Nanobody variants against Methanofollis acylphosphatase

A tyrosine on a helix is the lone aromatic residue at this site on acylphosphatase from Methanofollis. Beside the helix runs a strand of mixed charged and aliphatic residues, and the binder, a nanobody, lies across both.

Target sequence: MKTIRVRVTGKVQHVGFRACTRKIATTLGIGGAVRNLQNGTVEIDATGDDAVLEKFLGMIYTCPRVVIRDLEIEDLPLSRYAEFSICRETGQ

Starting nanobody: EVQLVESGGRLVRTGGSLRLSCAASGFSIGTNPAGWFRQAPGKEREVVAAIIDSRGHTWHADFVKGRFTISRDNAKNTVYLQMNSLKPEDTAVYYCAALNPLTPHRRRQYWGQGTQVTVSS

Predicted starting complex, target first:
Amino acid sequence: MKTIRVRVTGKVQHVGFRACTRKIATTLGIGGAVRNLQNGTVEIDATGDDAVLEKFLGMIYTCPRVVIRDLEIEDLPLSRYAEFSICRETGQ
Amino acid sequence: EVQLVESGGRLVRTGGSLRLSCAASGFSIGTNPAGWFRQAPGKEREVVAAIIDSRGHTWHADFVKGRFTISRDNAKNTVYLQMNSLKPEDTAVYYCAALNPLTPHRRRQYWGQGTQVTVSS
């Protein structure tokens, strides 16, 4: 089990991506959070086993109307989450 | 140079079958996610099917469930979409997309140019 941070670049804001990501994560039992960043990217923090996280990253490409150009993935210290949530911050 | 080239799109009658191919060059599809998308005139691009992980798990959209099957042949570096029981609503340009890992921590999605599928009544 590990925690990763994923920065998603592309047509990823205002296209339902955060809601789609939450649905996928919830179906897979992944805890974490997704948020829009002011630079137009989306940041995802996700905790799960390696195989489940791999499946999660593949499934976010199935989100309708979303065009992902790049993923940047960073390992973080393990964090536990009760659920997967959408974080609403400045700039949404 | 990374390229994805789709082929196999043509005119078929309702109820017919087609197999689309997407050949990759400049990188190995391998265990990386890959998928098929489509765009009909006047509509947004939508995902049809995908191979989502290194274990080969597949996902298919509800509107094609039971009719279309995605697969890949790593020896040919090619992803396929078998399309059965075609309907006029399946008429679209079909695009292949695949992730190319640039580094262990960065991945980039590439798209093909598309292949036209037309289903007549």

Every structure and binding outcome here comes from computation, and none from experiment. Numbering runs sequentially along each chain and follows no antibody scheme. Residues belong to the binder unless marked as the target's.

At the start, CDR1, CDR2 and framework Val47 rest against the target helix, and Leu99 and Gln109 of CDR3 meet its Tyr61. The CDR3 stretch from His105 to Gln109 pairs with the target strand through backbone hydrogen bonds.

Mutant 1. Ser54Tyr replaces a CDR2 serine that hydrogen-bonds to target Glu54 through both backbone and side chain. The variant is expected to show binding on par with the starting design, which is kept. The tyrosine finds no lasting partner, Asp53 leaves target Glu54, and Arg106 leaves target Glu72. A new salt bridge from Arg107 to target Glu54 may offset these losses.

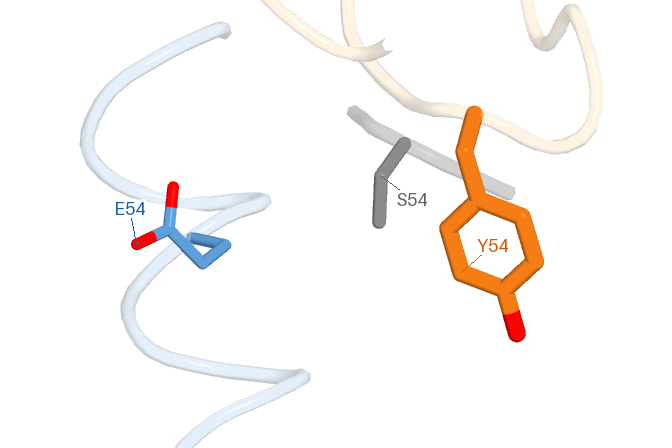
Ser54Tyr near target Glu54, with the old side chain gray, the new one orange and the target blue. In every panel, a dashed line is a polar contact in that particular model; the text follows the consensus of the predictions, so the two can differ.

Mutant 2. Pro33Glu and Asp53Thr replace residues that rest on target Gly58 and Glu54, respectively. This CDR1 and CDR2 pair is predicted to weaken binding to the target and is dropped. Glu33 only grazes target Gly58, while Thr53 touches target Glu54 and Lys55. A flexible, charged glutamate may fit the helix surface less well than a compact proline ring, but neither replacement is tested alone.

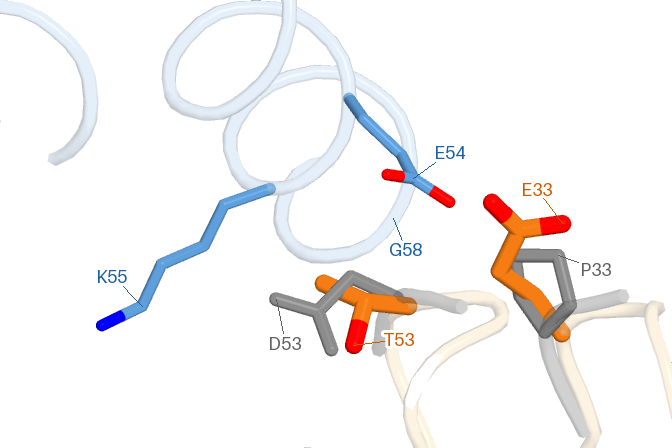
Pro33Glu and Asp53Thr with target Glu54, Lys55 and Gly58.

Mutant 3. Arg108Phe replaces a CDR3 arginine that lies against target Asp70 and forms a salt bridge with it. The replacement is expected to lower affinity sharply, so arginine stays. The mutant cannot be placed reliably on the target, leaving its contacts unknown. The likely cause is that phenylalanine offers the aspartate neither a positive charge nor a side-chain hydrogen bond.

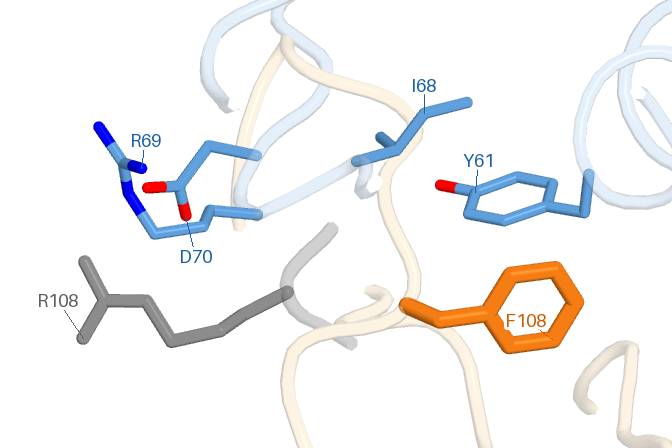
Arg108Phe laid onto the earlier design's pose, with target Tyr61, Ile68, Arg69 and Asp70.

Mutant 4. Arg55Leu changes a CDR2 residue that only brushes target Ala51 and Glu54. The complex is predicted to hold about as tightly as that of the best design so far, still the starting sequence. Leu55 makes no persistent contact, and the arginine probably has little to lose at this edge of the interface.

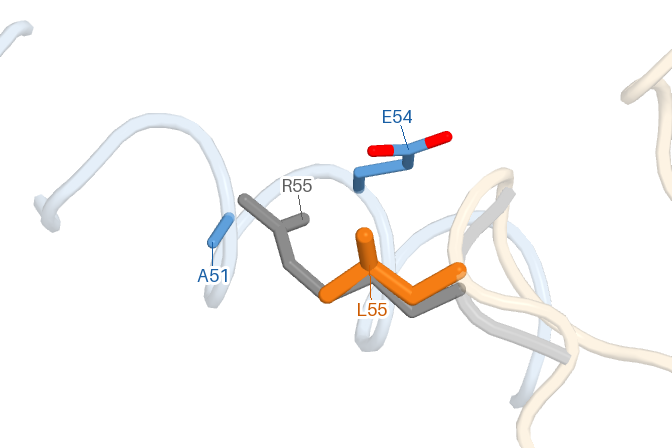
Arg55Leu beside target Ala51 and Glu54.

Mutant 5. Gln109Ala shortens a CDR3 residue that leans on target Tyr61 and pairs its backbone with that of target Arg69. When it is introduced, predicted binding holds steady, and glutamine is retained. Alanine loses the tyrosine contact but keeps the backbone bond, suggesting that the glutamine side chain adds little.

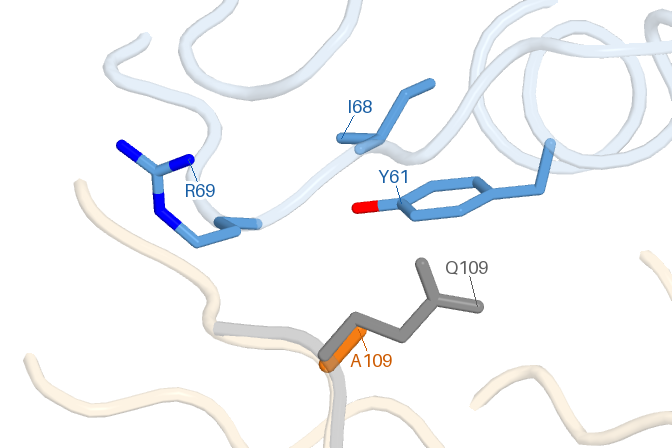
Gln109Ala with target Tyr61, Ile68 and Arg69.

Mutant 6. Arg55Ser puts a small polar residue in place of the arginine that skims target Ala51 and Glu54. This variant is expected to bind on par with the best design so far, and it is not adopted. Ser55 has no stable partner, and Arg106 loses touch with target Glu72. With leucine and serine both tolerated, the charge at position 55 appears dispensable.

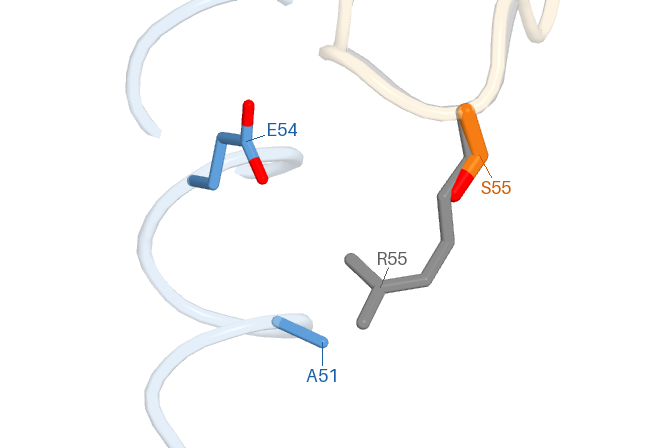
Arg55Ser beside target Ala51 and Glu54.

Mutant 7. Gln109Val replaces the glutamine that contacts target Tyr61 and the backbone of target Arg69. This CDR3 replacement is predicted to leave binding about as it is, and is set aside. Valine keeps both interactions and also reaches target Ile68, while Arg106 again parts from target Glu72. Extra nonpolar contact here seems to bring no net benefit.

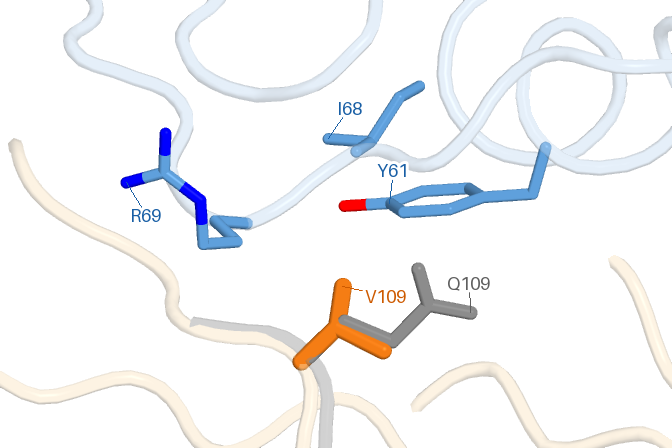
Gln109Val with target Tyr61, Ile68 and Arg69.

Mutant 8. Arg107Phe changes a CDR3 arginine that rests on target Ile73 and shares a backbone hydrogen bond with target Leu71. It is expected to raise affinity, and this mutant becomes the best design so far. Phenylalanine preserves both interactions and adds packing against target Leu71. The two aliphatic target residues probably suit a hydrophobic neighbor better than a charged one.

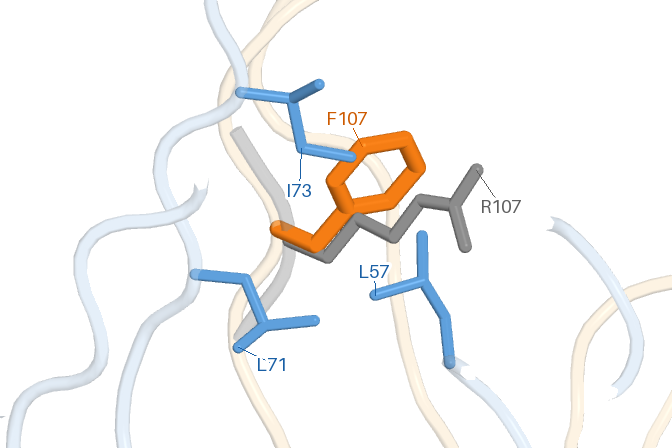
Arg107Phe with target Leu57, Leu71 and Ile73.

Mutant 9. Phe107Val and Arg108Lys alter the ring lying on target Leu71 and Ile73 and the arginine paired with target Asp70. The complex is predicted to hold far less tightly than that of the best design so far, and both replacements are discarded. No dependable binding geometry emerges. Valine may be too short for the hydrophobic patch, or lysine may fail to reproduce arginine's hydrogen bonding despite its charge; the two effects cannot be separated.

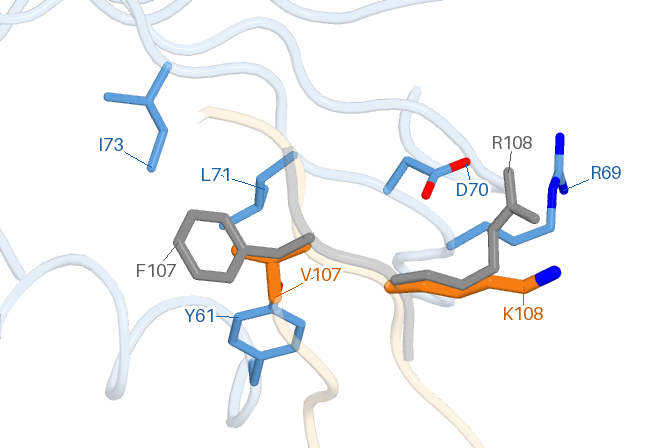
Phe107Val and Arg108Lys with target Tyr61, Arg69, Asp70, Leu71 and Ile73.

Mutant 10. Phe107Leu replaces the same ring on target Leu71 and Ile73, and Gln109Asn shortens the glutamine on target Tyr61. When both enter the best design so far, predicted binding improves, and both are carried forward. Each position keeps its backbone bond to the strand, though Leu107 lacks the ring's packing in this model. Asn109 lies against target Tyr61 and Arg69 and hydrogen-bonds to that tyrosine and to the backbone of target Ile68. Target Tyr61 also gains contact with framework Phe37 and a hydrogen bond with the Ala97 backbone. The shorter amide plausibly organizes this network, although the gain belongs to the pair.

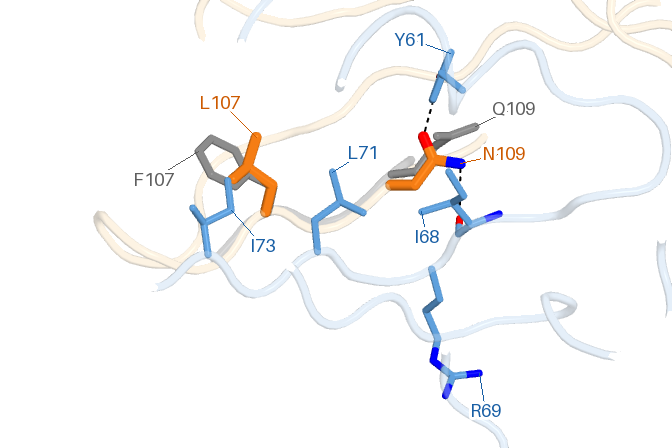
Phe107Leu and Gln109Asn with target Tyr61, Ile68, Arg69, Leu71 and Ile73.

Mutant 11. Leu107Arg restores the starting residue where leucine makes a backbone bond with target Leu71. The variant is predicted to show weaker binding than the best design so far, so leucine remains. Arginine keeps that bond and even adds contact with target Ile73, so lost contacts do not explain the decline. Together with mutant 8, the result suggests that a charge is poorly suited to this nonpolar patch.

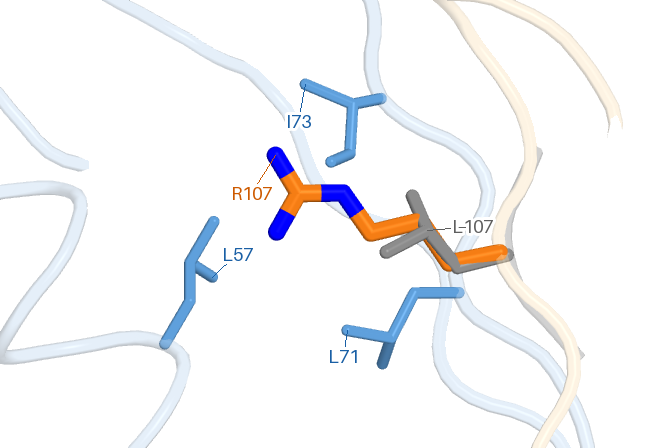
Leu107Arg with target Leu57, Leu71 and Ile73.

Mutant 12. Asn100Val changes a residue with no sustained target contact. This CDR3 replacement is predicted to strengthen binding and joins the best design so far. Valine makes no sustained contact either, so the interface offers no direct explanation. An effect on the shape of the loop is possible.

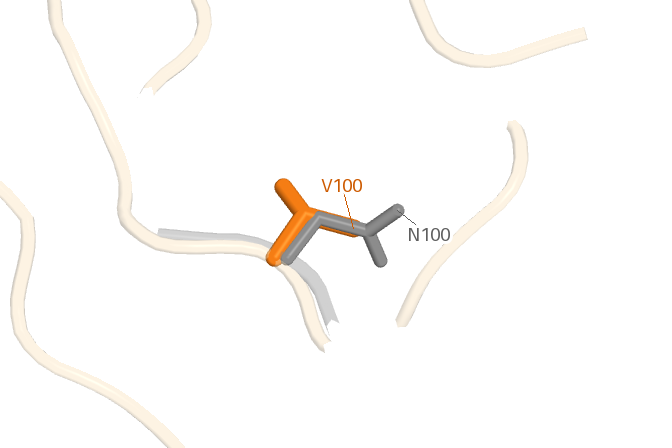
Asn100Val, with no target residue close enough to be drawn.

Mutant 13. Ala97Lys and Arg108Tyr both fall in CDR3. The alanine backbone hydrogen-bonds to target Tyr61, while the arginine forms its salt bridge with target Asp70, close to the like charge of target Arg69. The pair is expected to lower affinity greatly and is not kept. Its placement on the target is too uncertain to assign contacts. Losing the salt bridge could suffice, as mutant 3 suggests, but the long lysine may also interfere.

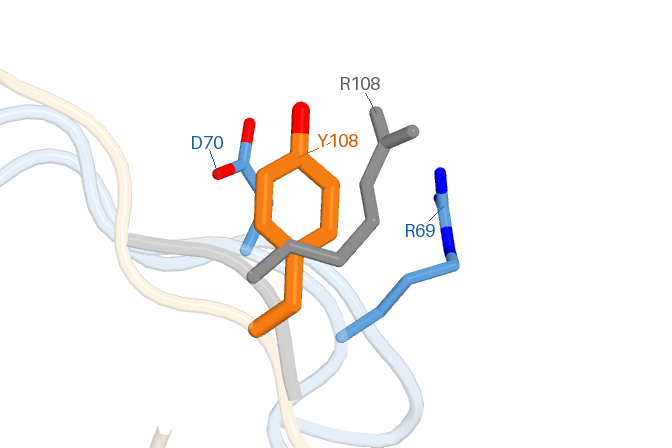
Arg108Tyr beside target Arg69 and Asp70.

Mutant 14. Ala97His puts a ring on the residue whose backbone bonds to target Tyr61. The modelled complex binds far less tightly than that of the best design so far, and alanine stays. Histidine touches the tyrosine, but the hydrogen bond disappears. Pro33 and Phe37 lose target Tyr61 and Trp59 loses target Met59, although Leu107 gains target Ile73. The added bulk probably disturbs the fit around the tyrosine.

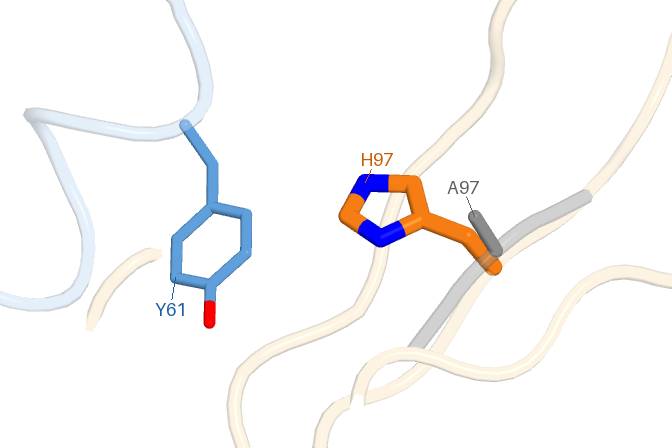
Ala97His beside target Tyr61.

Mutant 15. Ala34Met enlarges a CDR1 residue in glancing contact with target Tyr61, and His105Arg replaces a CDR3 residue that bonds to the backbone of target Ile73 through both backbone and side chain. With both introduced, computed binding holds steady, and neither is carried forward. Met34 still scarcely reaches the tyrosine, and Arg105 keeps only the backbone pairing. That pairing may be what matters at position 105, unless the two replacements offset each other.

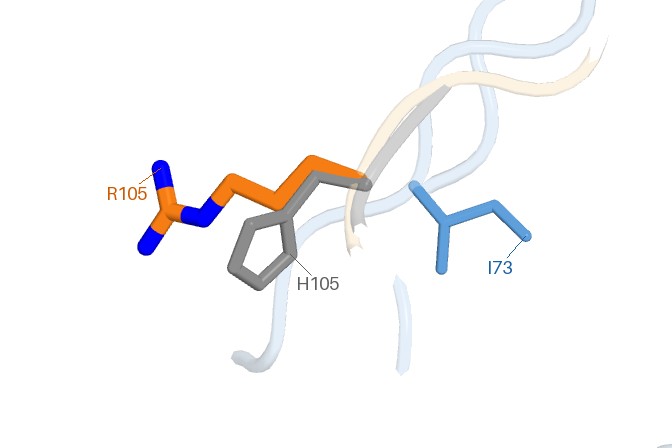
His105Arg beside target Ile73.

Mutant 16. Ala97Glu places an acidic side chain on the residue whose backbone hydrogen-bonds to target Tyr61. The variant is expected to bind much more weakly than the best design so far, and it is dropped. Glutamate keeps the bond and presses against the tyrosine, while Asn109 loses its packing there. As with histidine, crowding is a likely cause, perhaps compounded by partial burial of a charge.

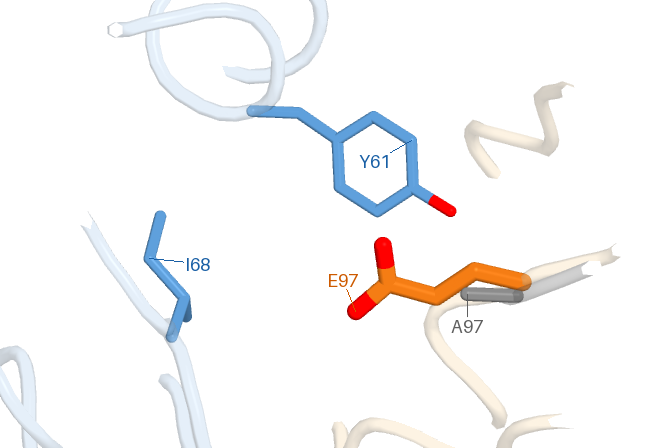
Ala97Glu with target Tyr61 and Ile68.

The best design overall is mutant 12, which carries Asn100Val, Arg107Leu and Gln109Asn relative to the start. It is predicted to bind far better than the starting nanobody, and its interface is modelled with confidence.

Final sequence: EVQLVESGGRLVRTGGSLRLSCAASGFSIGTNPAGWFRQAPGKEREVVAAIIDSRGHTWHADFVKGRFTISRDNAKNTVYLQMNSLKPEDTAVYYCAALVPLTPHRLRNYWGQGTQVTVSS

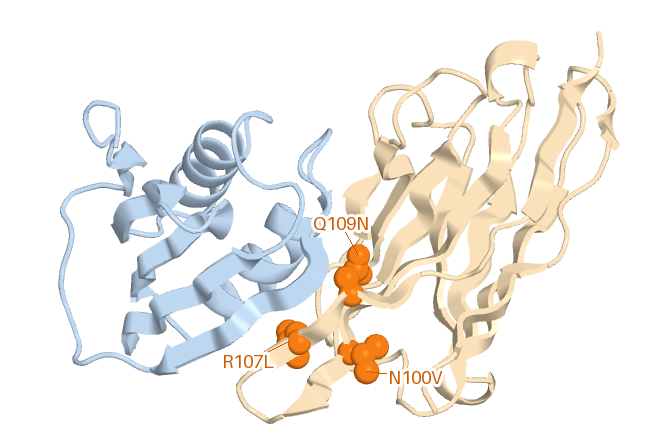
The whole final complex, with the target pale blue, the binder pale orange and the side chains that differ from the start as orange spheres.

Along the target strand, the predictions favor a CDR3 whose backbone at positions 105, 107 and 109 pairs with target Ile73, Leu71 and Arg69. At position 107, hydrophobic leucine or phenylalanine is preferred to arginine. Arg106 and Arg108 both form salt bridges with target Asp70, and Arg108 is best preserved: every mutant lacking it fares far worse, though only the phenylalanine replacement is tested alone.

On the helix, the favored design surrounds target Tyr61 with Pro33, Phe37 and Leu99, and hydrogen-bonds to it through Asn109 and the backbones of Ala97 and Ala98. Asparagine at 109 is favored in combination with Leu107. Position 97 should stay small, avoiding bulky or charged side chains. Val47, Ile52 and Trp59 supply further nonpolar contact with the helix but are never varied, and the Pro33Glu and Asp53Thr pair is best avoided. Positions 54 and 55 tolerate the replacements tried, as do 34 and 105 together, while valine at 100 improves predicted binding without any lasting contact with the target.